Q: The target is a DUF1573 domain-containing protein from Sphingobacteriaceae.

Target sequence: MKKYILLVAGAIIISSCNSNTSKQASEQADSANVAVNAEEAPVIKFKQDVYDFGKIQEGQKVSFDFEFVNEGKSPLIISDASATCGCTVPEVPQEPILPGKEGKIRVVFNSTGKSGLQDKPITIRANTVPAETVVRLIGEIVK

Starting minibinder: KYRRMLRRHREGRLERRRRKGRLSLEEREEDFEELMMGFRAGMEYIEIMGRKFGHSERERRRMKREFMRDFQREFTEFTRDAAEDLLR

Predicted complex (target, then binder):
Amino acid sequence: MKKYILLVAGAIIISSCNSNTSKQASEQADSANVAVNAEEAPVIKFKQDVYDFGKIQEGQKVSFDFEFVNEGKSPLIISDASATCGCTVPEVPQEPILPGKEGKIRVVFNSTGKSGLQDKPITIRANTVPAETVVRLIGEIVK
Amino acid sequence: KYRRMLRRHREGRLERRRRKGRLSLEEREEDFEELMMGFRAGMEYIEIMGRKFGHSERERRRMKREFMRDFQREFTEFTRDAAEDLLR
Repeated sequence: MKKYILLVAGAIIISSCNSNTSKQASEQADSANVAVNAEEAPVIKFKQDVYDFGKIQEGQKVSFDFEFVNEGKSPLIISDASATCGCTVPEVPQEPILPGKEGKIRVVFNSTGKSGLQDKPITIRANTVPAETVVRLIGEIVK
Repeated sequence: KYRRMLRRHREGRLERRRRKGRLSLEEREEDFEELMMGFRAGMEYIEIMGRKFGHSERERRRMKREFMRDFQREFTEFTRDAAEDLLR
């Protein structure tokens, strides 16, 4: 009974979106934007925030998937992932990650033109608090 | 894109109905909560990623209206399926 009432109420709200009610829908959206609850922000939890690729020869590429879970109560949206020279982030999730769901960020490091010890931070920007989370590729390039 | 979330939810719900024939009350509750979370996620995605890509507020509102229409279709289908389960 409670669910049936919610389903009917939801349908009525959607059905009332005709040309003359656009003002009301806009005002409701504005009110919802004012009531931000930071306690409900998503939480990105990486299973592993440092990957050690060990020793590789110059010219080799390393790729690793930084897996994570949204342990928060709201959808996790990753808006950006940036890295230093030599690293690329070819794929960031293109969909929200719902509460309790997993995702991954693939990172590729091209060792061409580099040598010695490497420590490559990848900065993940999302609708989390704080907005930036850092994971790292570390290792050594030998020749 | 963000529309893929609604389709994925629909496909998961339909698959469970095919396997069981009739969803339990608890399963219908879970499907409803996932549908509403998907709606929230899509609206937030349009705002956040639209700002990142430099879309105007007008464009973001247009995309939200389009997403709203997609959601209305999914919600209507959901309520129809739920009513059918209750009548059986």

All structures and effects on binding here are computed, so they are plausible estimates rather than measurements. What do the binder mutations M37Y and A41W do in the first round?

A: The variant is predicted to bind more weakly. Both mutations put large aromatic rings on the binder's second helix, replacing a flexible methionine and a small alanine. Neither the start nor the variant can be placed reliably on the target, so contacts cannot explain the result. The start remains the parent sequence, on which the next variant is built.

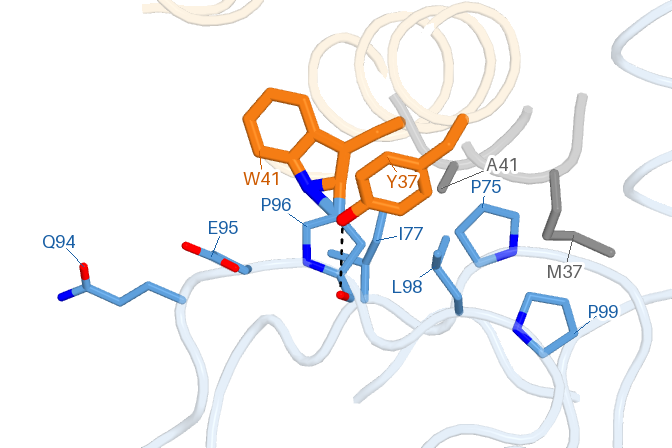
Binder mutations A41W and M37Y near target P75, I77, P96 and L98, with old side chains in gray, new ones in orange and target residues in blue. These views use one predicted model apiece and draw its polar contacts as dashes; only those that persist from model to model count as bonds in the text.

Q: What about R8N with L25W?

A: Expected affinity is about the same. The first helix loses a positive charge and the second gains a bulky ring, but the binding position stays uncertain. Neither mutation is kept.

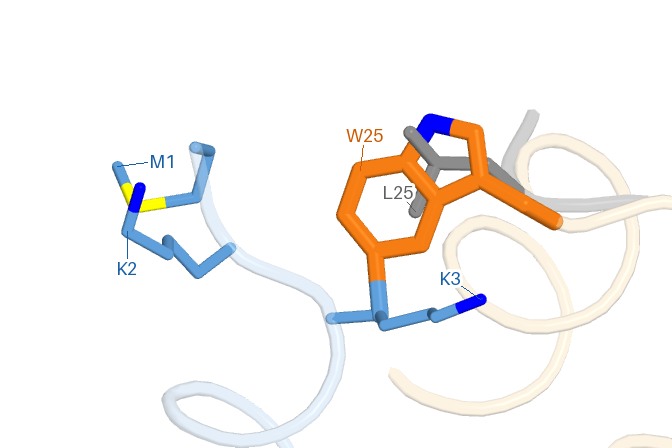
Binder mutation L25W with target M1, K2 and K3.

Q: How does M37A with E44L fare?

A: The pair is computed to be unfavorable and is dropped. On the second helix, it trims methionine to a methyl group and replaces an acid with a hydrophobic side chain. There is no dependable arrangement of the complex from which to assign a cause.

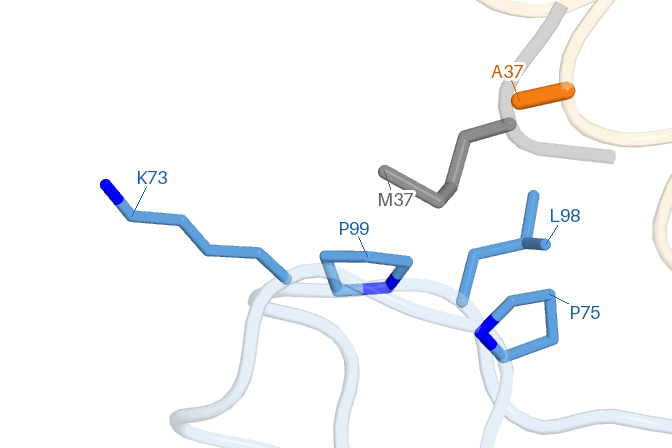
Binder mutation M37A with target K73, P75, L98 and P99.

Q: And L25W together with M49N?

A: This is expected to be a weaker binder, so the parent sequence stays. Since L25W makes little difference alongside R8N, the short, polar asparagine at position 49 of the second helix may be responsible. That inference is tentative, as neither mutation appears alone and the placement is unresolved.

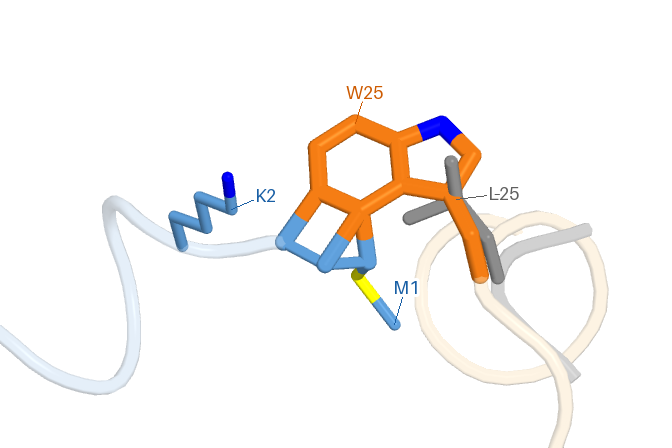
Binder mutation L25W with target M1 and K2, the old binder superimposed on the new pose.

Q: What happens with M5I and I48L?

A: They are expected to reduce affinity and are not kept. Both preserve hydrophobic character while changing shape, in the first and second helices respectively. The contacts are too uncertain to say why that matters.

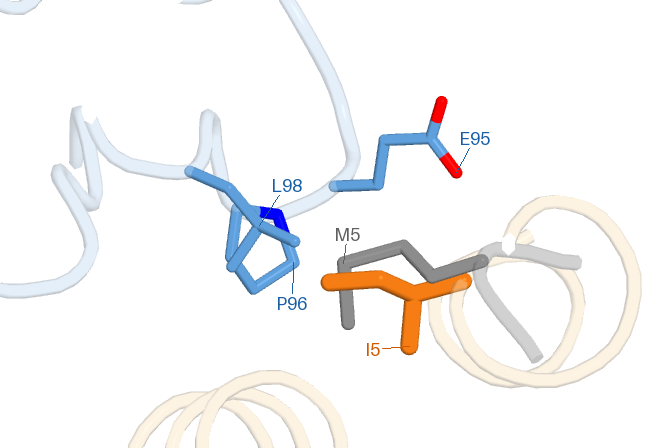
Binder mutation M5I with target E95, P96 and L98.

Q: What does the round with Y2L and F53R give?

A: The modelled interface improves, and this becomes the parent sequence. The binder now has a well-defined position, with L2 on its first helix resting against target P96. Binder R53, on the second helix, makes no lasting target contact. Leucine may fit the proline ring better than tyrosine does, while arginine may suit an exposed site better than phenylalanine. Either could account for the gain.

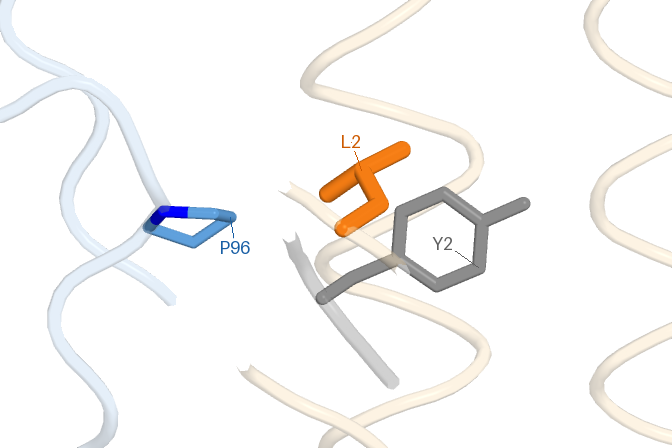
Binder mutation Y2L with target P96.

Q: What about I48S and K52R?

A: The variant is predicted to bind much more weakly and is set aside. In the parent's second helix, I48 lies against target I77 and N127, while K52 touches target S79 and forms a salt bridge with target D80. After the mutations, the binder has no reliable placement. Serine probably gives up useful hydrophobic packing, and arginine keeps the charge but changes its geometry. Their effects cannot be separated.

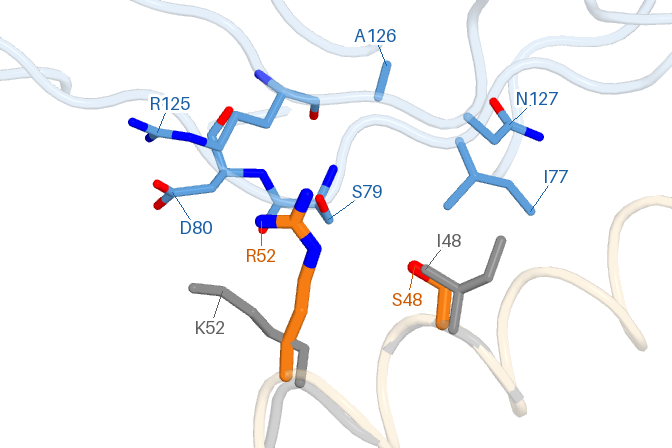
Binder mutations K52R and I48S, overlaid on the earlier pose, with target I77, S79, D80 and N127.

Q: How do R4N and Y45R turn out?

A: The modelled interface deteriorates sharply, and the parent sequence stands. Binder R4 only grazes target E95, but Y45, on the second helix, nestles against target I77, Q94, E95 and P96 and hydrogen-bonds to the Q94 backbone. The variant has no clear binding position. Replacing that ring with a charged chain is a plausible cause, though R4N may contribute.

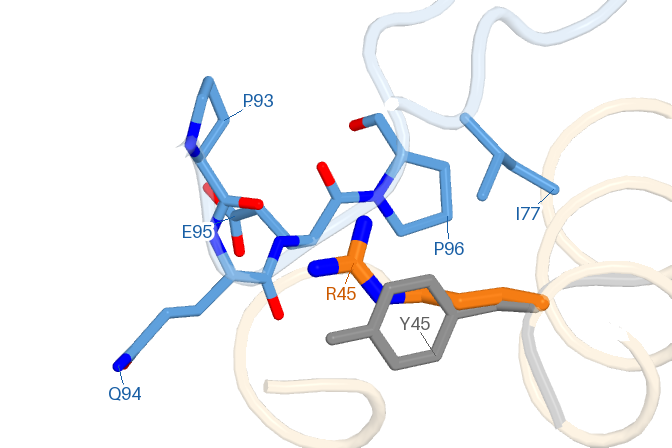
Binder mutation Y45R, overlaid on the earlier pose, with target I77, Q94, E95 and P96.

Q: What does K1P do on its own?

A: It is expected to enhance affinity and is carried forward. Like the lysine, the proline just ahead of the first helix only brushes target Q94 and E95. Elsewhere, binder R4 settles against target E95 and binder L86 meets target Y4, while binder Y45 loses its packing with target Q94 and E95. Proline restricts the backbone and often suits the start of a helix, so it may help by positioning its neighbors.

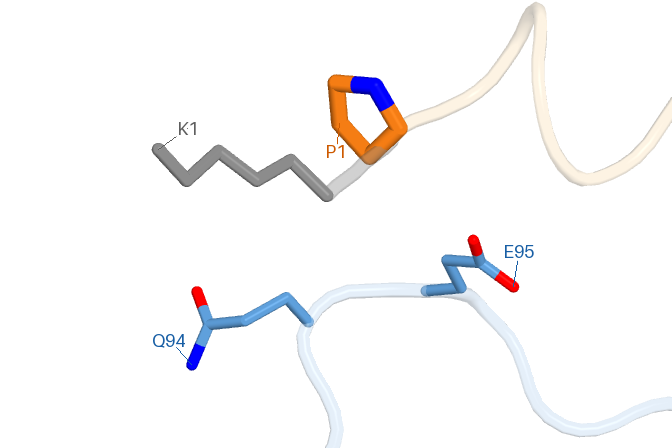
Binder mutation K1P with target Q94 and E95.

Q: And E29L with E44K?

A: These second-helix mutations are computed to be strongly unfavorable and are dropped. Binder L29 keeps the glutamate's contact with target K3 and adds target L7. Binder E44 lightly touches target P75, I77 and N127, whereas K44 lies against P75 alone, and binder R40 loses its contact with that proline. With about one helical turn between them, K44 may repel R40, although E29L could share the blame.

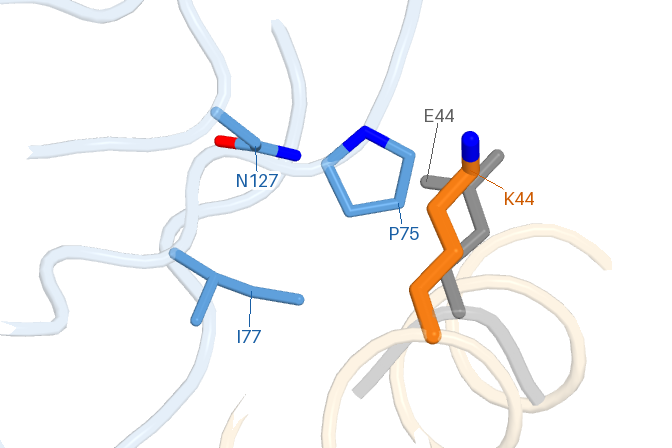
Binder mutation E44K with target P75, I77 and N127.

Q: What comes of M37I and K64A?

A: Weaker binding is predicted, so neither is kept. Binder I37 meets target P75 and P99, as methionine does, while third-helix A64 loses the lysine's contact with target S26. Binder Y45 regains packing with target Q94 and E95, but binder R4, R40 and F75 lose theirs with target E95, P75 and G10 respectively. The branched isoleucine may seat the helix differently, but its effect is not isolated.

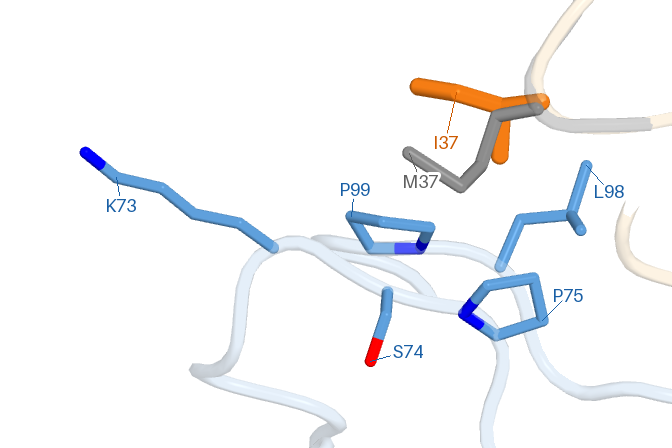
Binder mutation M37I with target S74, P75, L98 and P99.

Q: What about M37W with R65Y?

A: This is expected to be a far weaker binder, and the parent sequence is unchanged. In the parent, M37 sits against target P75 and P99, and third-helix R65 skims target S22. The variant cannot be placed with confidence. Tyrosine, alanine, isoleucine and tryptophan at position 37 all appear in unfavorable variants, suggesting that methionine's length and flexibility suit these prolines. Each comes with a second mutation, however.

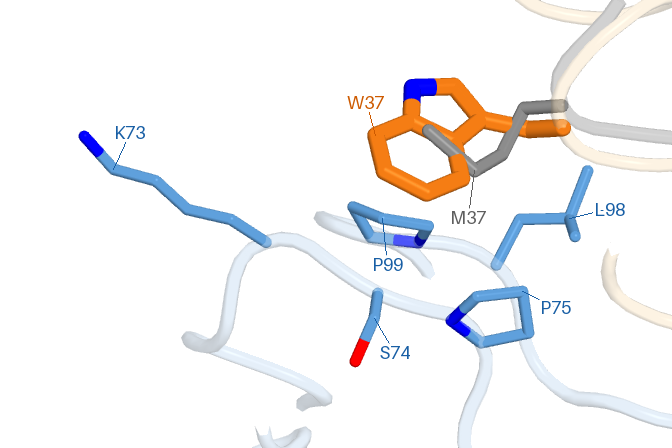
Binder mutation M37W with target S74, P75, L98 and P99.

Q: How does F71Y fare?

A: Predicted binding is essentially unchanged, and the mutation is not kept. Binder F71, on the third helix, rests on target I14, whereas tyrosine, with its added hydroxyl, finds no consistent partner. Binder H9 and M37 gain contact with target L98. These changes may offset each other, or the I14 contact may matter little.

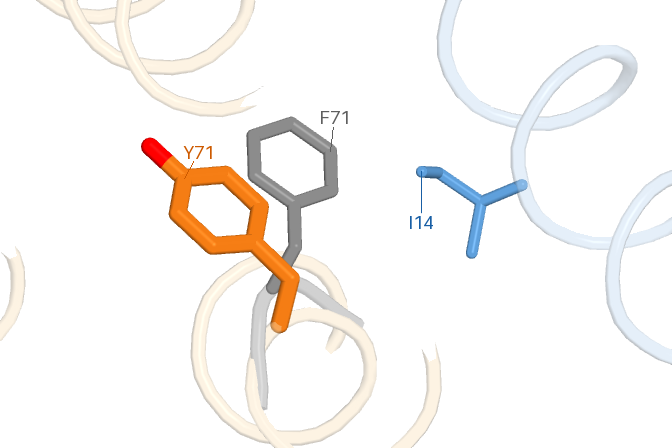
Binder mutation F71Y with target I14.

Q: What does P1R do?

A: It is expected to reduce affinity, so proline stays. Arginine makes the same glancing contact with target Q94 and E95. Binder Y45 gains packing against both, but binder R4 loses its packing and salt bridge with E95, and binder F78 leaves target L7. Proline outranks both lysine and arginine here, which suggests that backbone shape matters more than a positive charge at this position.

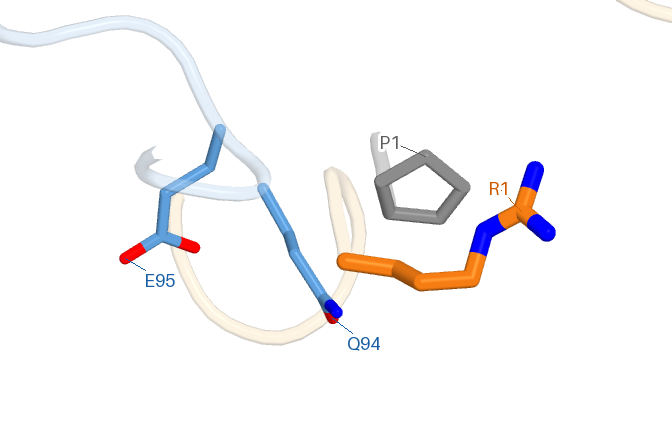
Binder mutation P1R with target Q94 and E95.

Q: And the round with R40E and F75L?

A: The modelled interface deteriorates, and both are dropped. Binder R40 lies against target P75, a contact that glutamate does not maintain. On the third helix, F75 covers target G10, A11 and I14, while the smaller leucine reaches only A11. Binder E44 gains packing with target I77 and a hydrogen bond to target N127, and binder Y45 gains packing with target Q94. These apparently fail to compensate, though which mutation costs more is unclear.

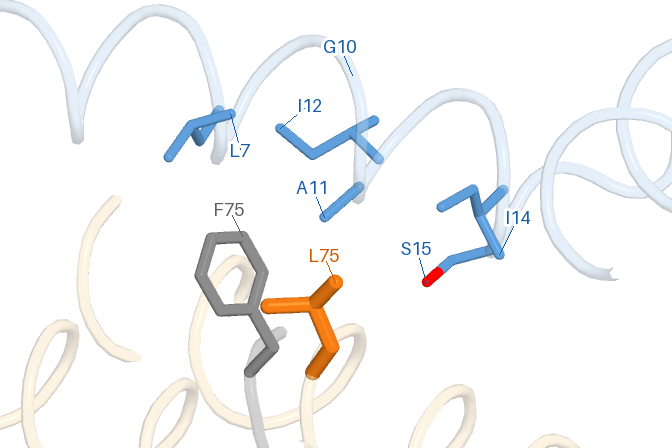
Binder mutation F75L with target G10, A11 and I14.

Q: What happens with E29R and G38I?

A: The variant is predicted to bind much more tightly and becomes the parent sequence. The mutated residues' own contacts explain little: binder R29 gives up the glutamate's contact with target K3, and binder I38, like glycine, only grazes target L98.

The binder shifts, however. Its M5 now lies against target E95 and L98, and its R40 reaches target S74, while binder R4, F32 and F75 lose packing with target E95, L7 and G10 respectively. Replacing glycine may steady the second helix, and reversing the charge may discourage contact with the target's lysine-bearing N-terminus. Neither mutation can take sole credit.

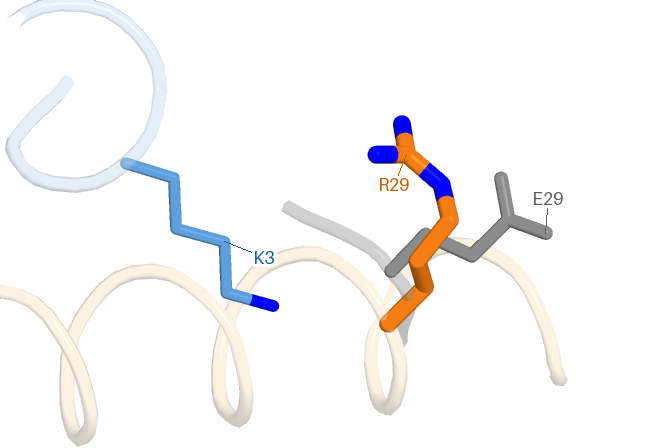
Binder mutation E29R with target K3.

Q: What about R8P?

A: It is computed to be unfavorable and is not kept. Binder R8 forms a salt bridge with target E95, whereas proline has no stable target contact. The pose moves: binder L2 loses packing with target P96 and binder M5 with target E95, although binder Y45 gains it with target Q94. Besides removing the charge, a proline inside the first helix probably distorts it, since it cannot donate a backbone hydrogen bond.

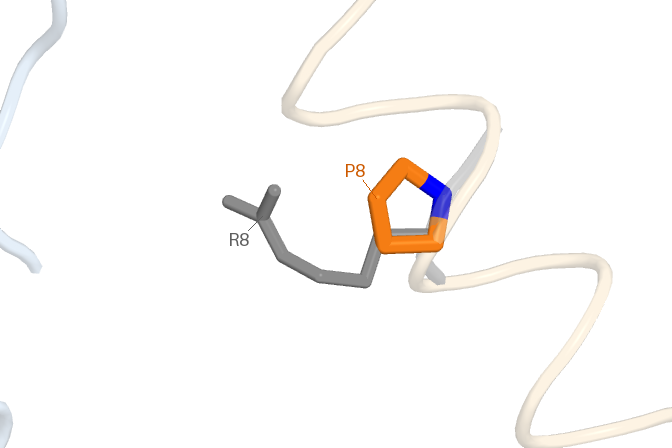
Binder mutation R8P, with the old binder superimposed on the new pose and no target residue near enough to show.

Q: Which design ranks best overall?

A: The one carrying K1P, Y2L, E29R, G38I and F53R. It has a confidently modelled interface and is expected to be a much stronger binder than the start.

Its sequence: PLRRMLRRHREGRLERRRRKGRLSLEERREDFEELMMIFRAGMEYIEIMGRKRGHSERERRRMKREFMRDFQREFTEFTRDAAEDLLR

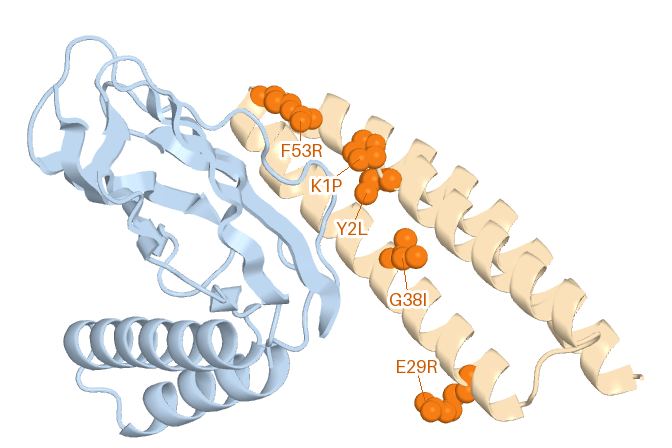
The whole final complex, with the target in pale blue, the binder in pale orange and side chains that differ from the start as orange spheres.

Q: What does this target want from a binder?

A: The predictions favor two helices that cover a mostly hydrophobic loop surface, formed by target P75, I77, P96, L98 and P99, and offer positive charges to target E95 and D80.

Along the binder's first helix, that means a proline just ahead of it, leucine at 2 against target P96, and methionine at 5 across target E95, P96 and L98. Arginines at 4 and 8 form salt bridges with target E95.

On the second helix, flexible M37 meets target P75 and P99, long R40 lies along target S74 and P75, and small A41 fits against target P75 and P96. Aromatic Y45 covers target I77 and P96 and hydrogen-bonds to the target's Q94 backbone. Hydrophobic I48 and M49 also meet target I77, while K52 hydrogen-bonds to the target's S79 backbone and pairs with target D80. Binder R29, I38 and R53 belong to favorable pairs of mutations despite having little or no direct contact.

The predictions argue against a proline at binder position 8, replacing M37, adding bulk at 41, reversing the charge at 40 or 44, and putting charged or small polar residues at 45, 48 or 49. Most of these cautions rest on paired mutations, so the clearest evidence is for proline over lysine or arginine at position 1, and arginine over proline at position 8.